An exposed β-strand edge poses a particular chemical problem: its backbone offers hydrogen bonds that demand precise alignment, while the side chains around it need partners of matching shape and polarity. On this target, a lipocalin-like domain-containing protein from the FCB group of bacteria, such an edge lies beside aromatic and aliphatic residues and loops carrying both kinds of charge. All structures here are computed, as is every judgment that a mutation strengthens, weakens or preserves binding, and nothing is measured.

Target sequence: MNGCSGSDSTSVDDPVEAEPHELEGAWTTTGTDDRYGEASVRMQMKADGDLVVTIDLAVGGTLRFAGEWETQEKMLLLTGTYFEPDGQASATWSVEGDSVMVLRAADGDQQRWRRAG

Starting minibinder, 93 residues: SKYAKADVIDAEGTFKSEEAFVKILKIFLNYLKRLVRSLRKKNGGKLTEESRKILRRERDSFSRMVYEASQRPEYARYFKEFNKEFEKLINNQ

In the starting model, the binder's strand and flanking loops, from Asp10 to Lys16, pair with the target backbone between Gly60 and Ala66. The binder's second helix runs past target Val59, Tyr36, Arg35 and Asp34, and its third reaches target Phe65 and the loop around Pro85. Mutations always refer to the binder. Each variant is built on and compared with the working design, the most favorable sequence up to that point.

## Variant 1: T14Q/R34Y

The T14Q/R34Y variant shows greatly reduced predicted binding. In the working design, Thr14 pairs through its backbone with target Thr62, and Arg34, on the second helix, hydrogen-bonds to the backbone of target Asp34. Glutamine gives up threonine's strand-favoring branched shape, and tyrosine removes a positive charge near an acidic loop. Either could matter, but the variant cannot be placed reliably on the target, and it is dropped.

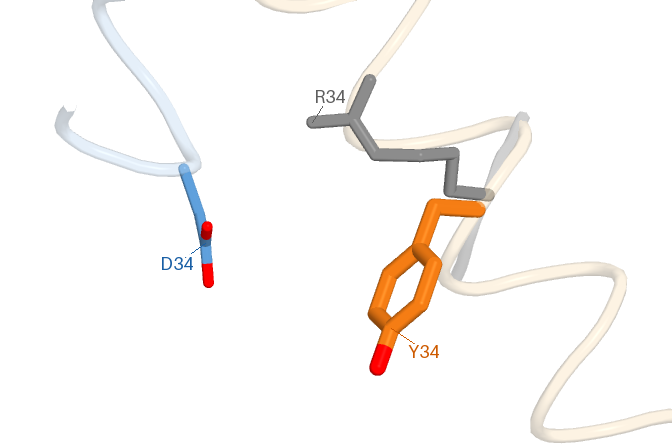
R34Y near target Asp34, with the variant laid onto the earlier design's pose; in close-ups the old side chain is gray, the new one orange and target residues blue. Throughout, dashed lines are the polar contacts of just the one model drawn; the text counts only contacts that most of the models share.

## Variant 2: E12Y/Y31E

For E12Y/Y31E, the computed call is strongly unfavorable. The binder's Glu12 pairs through its backbone with target Arg64, while Tyr31, on the second helix, rests against target Asp34 and Arg35. Glutamate at 31 would replace a broad ring with a negative charge beside that aspartate. With no trustworthy arrangement of the complex, this explanation stays tentative, and neither mutation is kept.

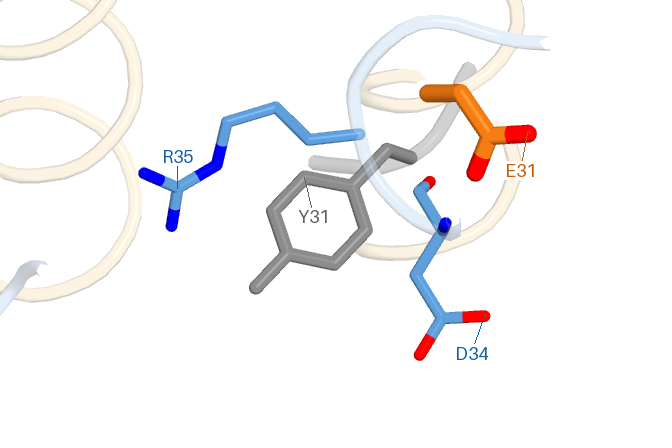
Y31E with target Asp34 and Arg35.

## Variant 3: T14S/Y31Q

For T14S/Y31Q, binding probably deteriorates sharply, according to the model. Ser14 preserves the backbone pairing with target Thr62, and Gln31 still touches target Asp34 and Arg35. However, the binder's Arg34 loses its hydrogen bond to that loop. Glutamine may support the loop less well than an aromatic ring does. The variant is set aside.

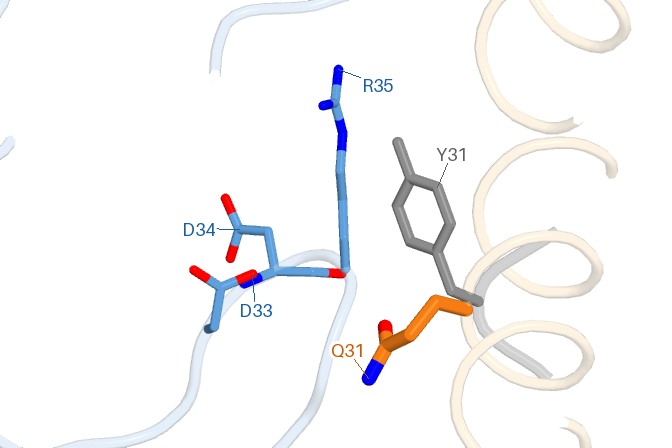
Y31Q beside target Asp33, Asp34 and Arg35.

## Variant 4: F15Q/F62I

Following F15Q/F62I, the complex is predicted to bind far more weakly. Phe15, on the binder's strand, normally lies against target Leu63, and Phe62, on the third helix, against target Tyr36. Losing both rings plausibly strips away hydrophobic support, though no dependable model of the new complex emerges to confirm it. Both phenylalanines stay.

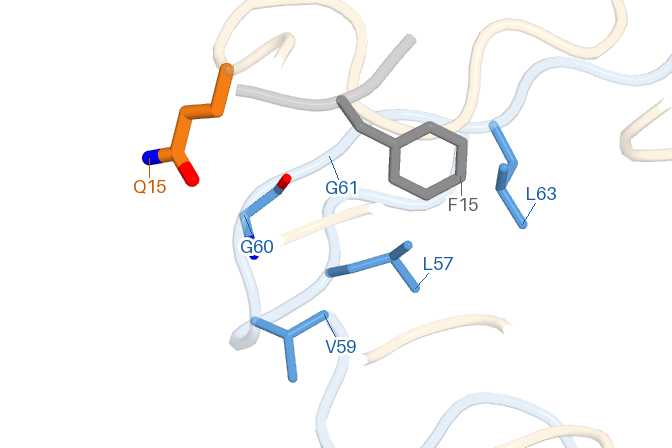
F15Q near target Leu57, Val59 and Leu63, with the variant laid onto the earlier design's pose.

## Variant 5: A11D/Y31W

The A11D/Y31W variant shows reduced predicted binding. Ala11, on the binder's strand, sits against target Phe65 and Thr81. Aspartate keeps the Phe65 contact and hydrogen-bonds to target Thr81 and the Ala66 backbone, while Trp31 covers the same loop residues as tyrosine. The contacts do not clearly explain the decline, although crowding a charge against an aromatic ring could cost more than the new bonds return. The working design stands.

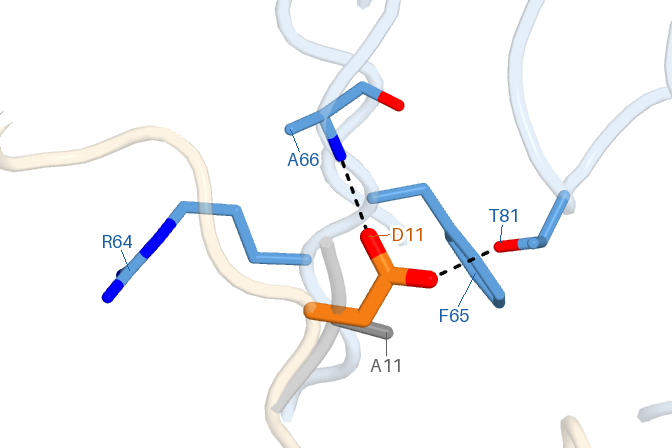
A11D among target Arg64, Phe65, Ala66 and Thr81.

## Variant 6: K23A/M65L

The predicted effect of K23A/M65L is strongly unfavorable. On the second helix, Ala23 touches target Val59 just as lysine does. On the third, Met65 reaches target Tyr36, Phe65, Thr81 and Tyr82, whereas Leu65 makes no lasting contact. The binder repositions, and that helix lets go of target Glu84 and Pro85. Branched leucine may lack methionine's reach into this aromatic patch. The pair is discarded.

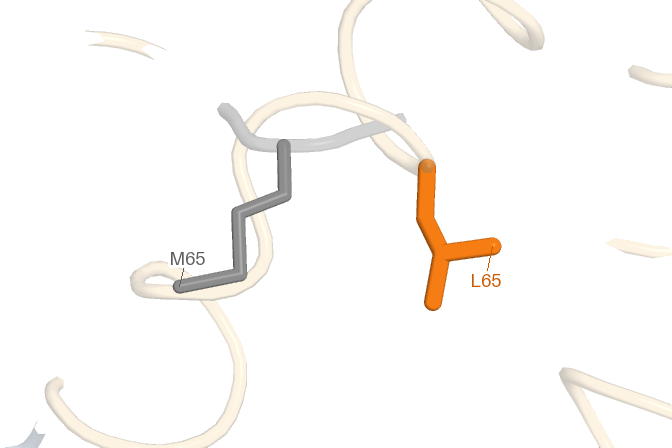
M65L, with the old binder laid onto the new pose and no target residue near enough to draw.

## Variant 7: T14S/R57M

For T14S/R57M, predicted binding persists essentially unchanged. Ser14 maintains the pairing with target Thr62, and Met57, on the third helix, leans on target Pro85 as arginine does, presumably because both offer a long aliphatic stretch. This tolerance of serine points toward Y31Q as the likelier problem in variant 3. With no clear gain, neither mutation is carried forward.

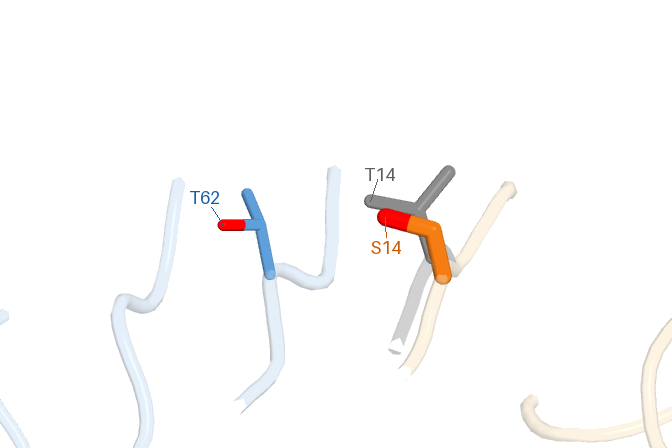
T14S opposite target Thr62.

## Variant 8: D10H/Y31N

Following D10H/Y31N, computed binding is severely impaired. Asp10, in the loop before the binder's strand, normally bonds through its backbone to target Ala66. Histidine might disturb that loop, and asparagine offers target Asp34 and Arg35 much less surface than Tyr31 does. The variant's placement is too uncertain to tell these effects apart, and it is dropped.

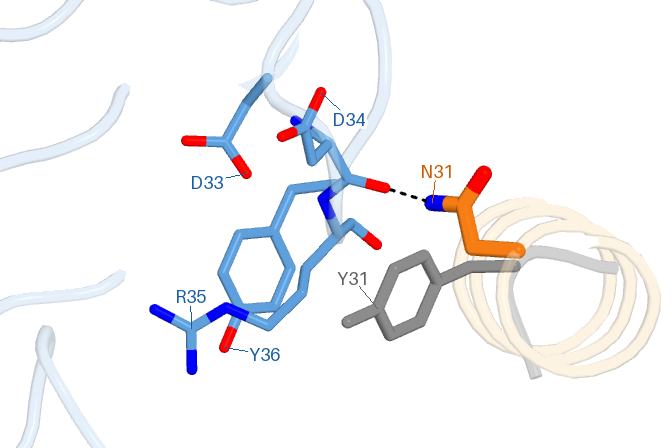
Y31N beside target Asp33, Asp34, Arg35 and Tyr36.

## Variant 9: F62W/M65Y

The F62W/M65Y variant shows a large fall in predicted binding. Trp62 still meets target Tyr36, but Tyr65 retains only target Phe65 from methionine's former neighbors. The binder's Phe15 also parts from target Leu63, and the third helix from target Glu84 and Pro85. These bulkier side chains may hold the surfaces apart where flexible methionine can adapt. Neither is kept.

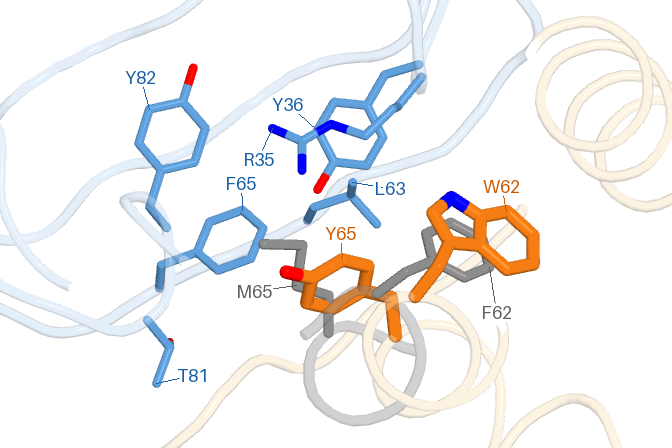
F62W/M65Y with target Arg35, Tyr36, Leu63, Phe65, Thr81 and Tyr82.

## Variant 10: V8D/A20S

For V8D/A20S, the computed call is favorable. Position 8, on the first helix, has no persistent target contact as either residue. On the second helix, Ser20 keeps alanine's contact with target Gly60 and adds hydrogen bonding to the backbone of target Val59 and Gly60. A small hydroxyl suits such exposed backbone and may account for the gain, though Asp8 could contribute indirectly.

Elsewhere, the binder's Arg57 forms a salt bridge with target Asp86, while its Arg64 loses one with target Glu84. This variant becomes the working design.

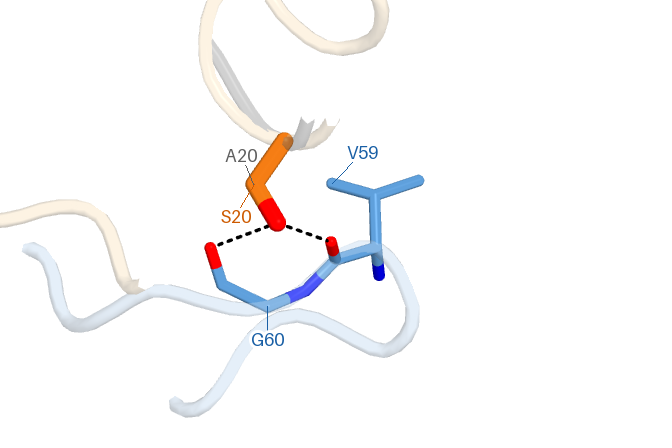
A20S beside target Val59 and Gly60.

## Variant 11: A11V/S20V

For A11V/S20V, binding is expected to deteriorate greatly. Val11 touches target Thr81 as well as Phe65. Val20 rests against target Val59 and Gly60 but has no hydroxyl to replace serine's hydrogen bonds, and the binder's Lys16 loses its backbone bond to target Gly60. Added nonpolar bulk seems a poor trade for this polar fit. The working design retains Ala11 and Ser20.

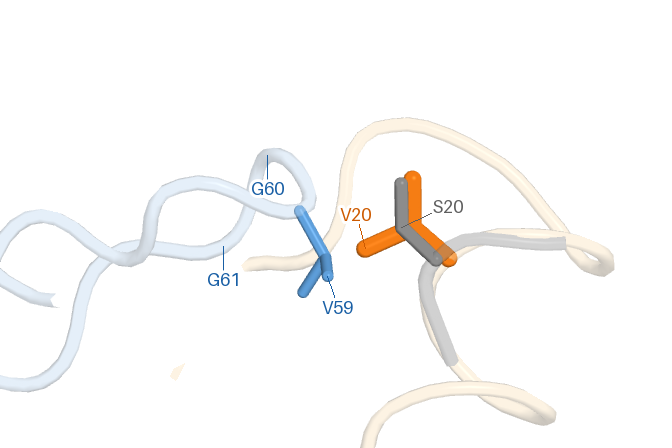
S20V beside target Val59, Gly60 and Gly61.

## Variant 12: G13D/F62L

Following G13D/F62L, the modelled complex shows impaired binding. Gly13, on the binder's strand, only grazes target Thr62 and Leu63, and aspartate finds no regular partner there. Leu62 contacts target Arg35 in place of Tyr36, and the binder's Arg57 loses its salt bridge to target Asp86. Giving up the contact between aromatic rings is one plausible cost. The variant is not adopted.

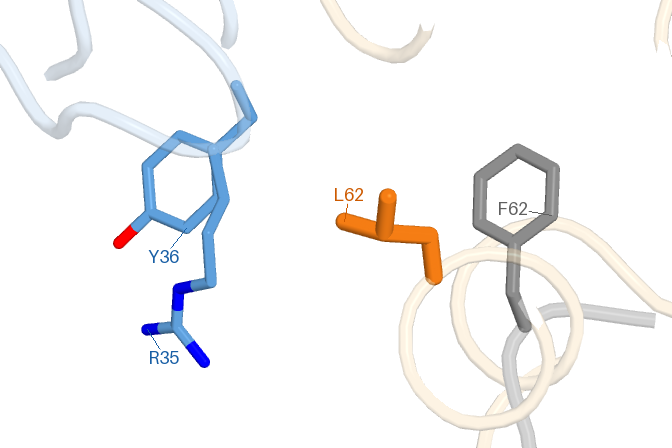
F62L with target Arg35 and Tyr36.

## Variant 13: K23A/I90V

The K23A/I90V variant shows improved predicted binding. Ala23 preserves the contact with target Val59, while position 90, on the fourth helix, stays out of the interface. The contacts offer no clear reason for the gain, though alanine favors helices and suits a nonpolar neighbor. The result also suggests that M65L was the main liability in variant 6. Both mutations join the working design.

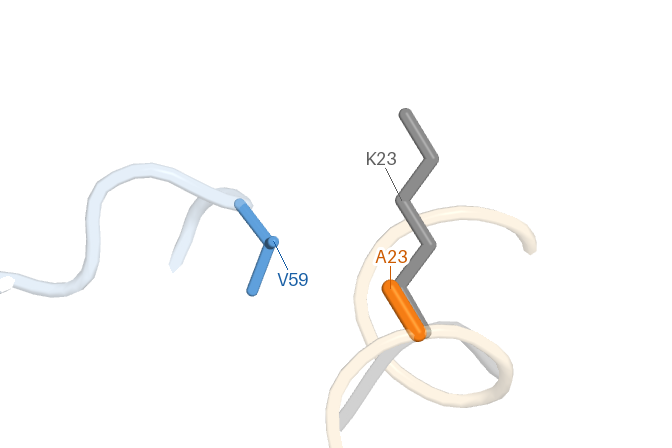
K23A next to target Val59.

## Variant 14: G13N/F15L

For G13N/F15L, the prediction is strongly unfavorable. Asn13 just brushes target Thr62, and Leu15 loses the contacts that Phe15 now makes with target Leu57 and Leu63. The binder settles differently, breaking the backbone pairing of Asp10 and Glu12 with target Ala66 and Arg64. The ring may anchor the strand, or the close approach at 13 may favor glycine. Both original residues stay.

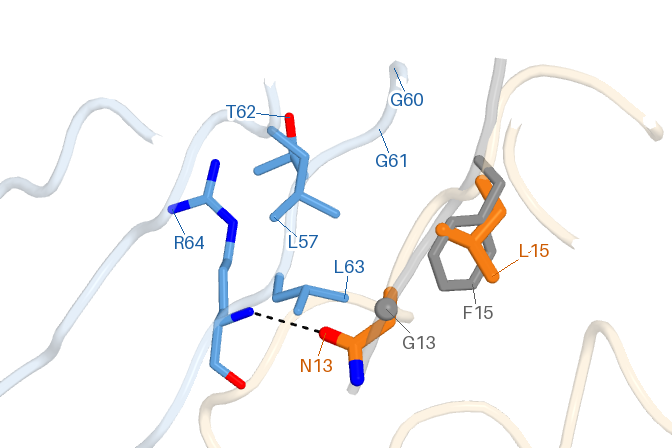
G13N/F15L with target Leu57 and the strand from Gly60 to Arg64.

## Variant 15: I9V/A11H

For I9V/A11H, binding probably deteriorates steeply in the model. Val9, in the loop before the strand, loses isoleucine's marginal touch on target Ala66. His11 keeps the contact with target Phe65 and hydrogen-bonds to target Thr81, and the binder's Glu12 gains a salt bridge with target Arg64. These additions leave the decline unexplained, although position 11 may accommodate larger residues poorly. The variant is dropped.

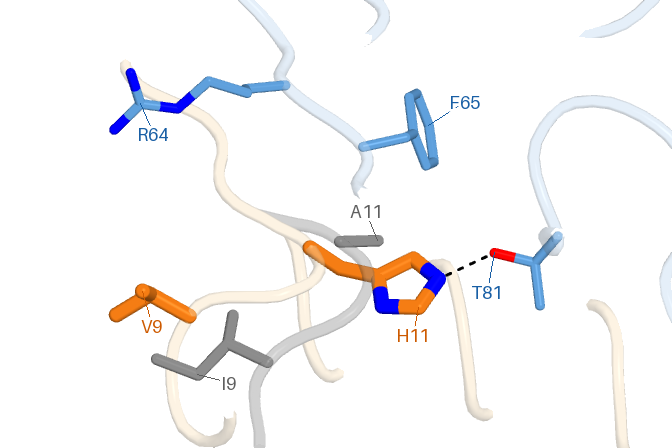
I9V/A11H near target Arg64, Phe65 and Thr81.

## Variant 16: A11I/K16W

Following A11I/K16W, predicted binding is heavily impaired. Ile11 meets target Leu63 instead of Phe65. Trp16, in the loop after the strand, spreads over target Leu57, Gly60 and Gly61, where lysine touches only Gly60. The binder moves, and Asp10, Glu12 and Thr14 all lose their backbone pairing. The new hydrophobic contacts apparently come at the expense of strand alignment, and neither mutation is retained.

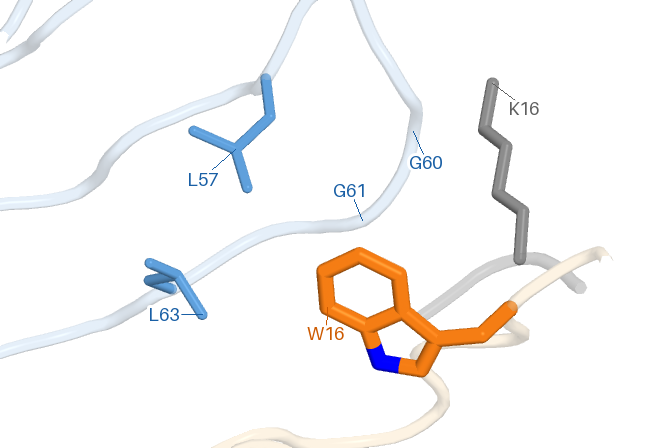
K16W with target Leu57, Gly60, Gly61 and Leu63.

## Variant 17: K16R/Y31K

The K16R/Y31K variant shows much weaker predicted binding. Arg16 keeps lysine's contact with target Gly60. Lys31 forms salt bridges with target Asp34 and Glu84 but abandons target Arg35, which Tyr31 both covers and hydrogen-bonds to in the working design. The binder's Arg34 loses its hydrogen bond, and its Glu58 ends up near the like-charged target Glu84. Charge pairing seems unable to replace tyrosine's fit, and the working design stands.

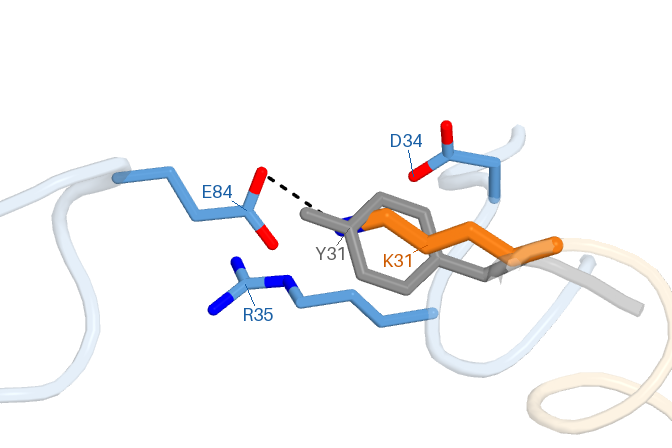
Y31K among target Asp34, Arg35 and Glu84.

## Variant 18: E12D/Y31N

For E12D/Y31N, the computed call is strongly unfavorable. Asp12 preserves the backbone pairing with target Arg64, though aspartate generally suits strands poorly. Asn31 hydrogen-bonds to the backbone of target Asp34 and Arg35 but lacks tyrosine's broad contact, and the binder's Phe62 separates from target Tyr36. Polar bonds alone may be insufficient at this loop. The variant is set aside.

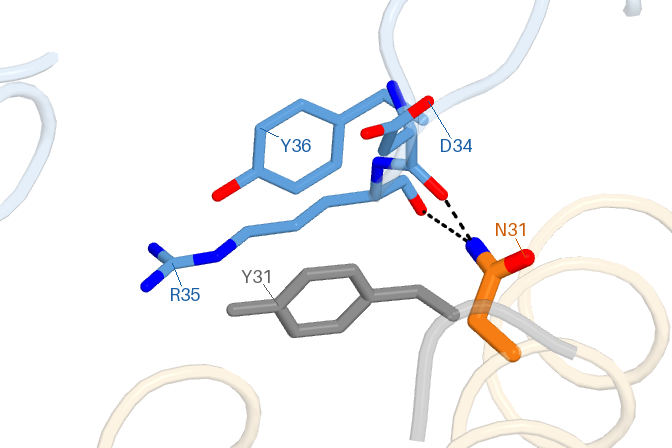
Y31N with target Asp34, Arg35 and Tyr36.

## What the predictions favor

The best design is variant 13, which carries V8D/A20S/K23A/I90V. It has a confidently modelled interface and is predicted to bind far better than the starting minibinder.

Final sequence: SKYAKADDIDAEGTFKSEESFVAILKIFLNYLKRLVRSLRKKNGGKLTEESRKILRRERDSFSRMVYEASQRPEYARYFKEFNKEFEKLVNNQ

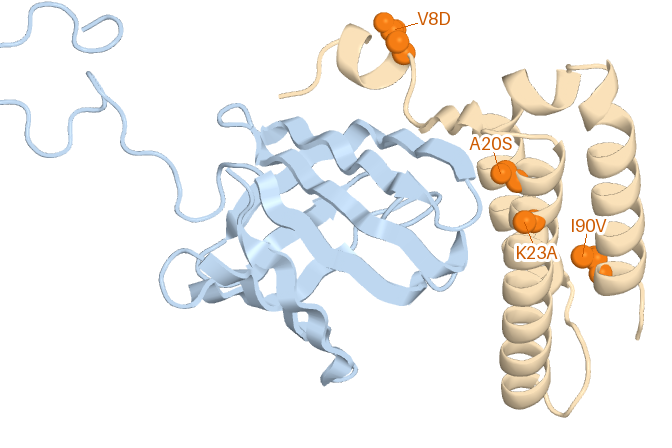
The whole final complex, with the target pale blue, the binder pale orange and side chains that differ from the start as orange spheres.

Because mutations come in pairs, preferences at single positions remain inferences. The predictions favor a binder strand whose Asp10, Glu12 and Thr14 pair with the backbone of target Ala66, Arg64 and Thr62. Small residues, Ala11 and Gly13, appear to suit that close approach, and serine seems tolerable at 14.

The favored hydrophobic support comes from the binder's Phe15 against target Leu57 and Leu63, Ile24 and Ile27 near target Tyr36, an aromatic Phe62 on that same tyrosine, and a flexible Met65 reaching target Tyr36, Leu63 and Phe65. Beside target Val59 and Gly60, the models prefer a small hydrogen-bond donor at binder position 20 and accept alanine at 23.

At the target's Asp34 and Arg35, they favor the binder's Tyr31, whose ring and hydroxyl combine surface contact with hydrogen bonding. Every variant replacing it fares worse, though the decline is milder with aromatic tryptophan. The binder's Arg34 bonds to the same loop, while Glu58 and Arg57 complement the charges of target Arg35 and Asp86.

The changes to avoid, on these predictions, are added bulk at binder positions 11, 13 and 20, loss of the rings at 15, 31 and 62, a branched or rigid substitute for Met65, and any new contact gained at the cost of the strand's backbone pairing.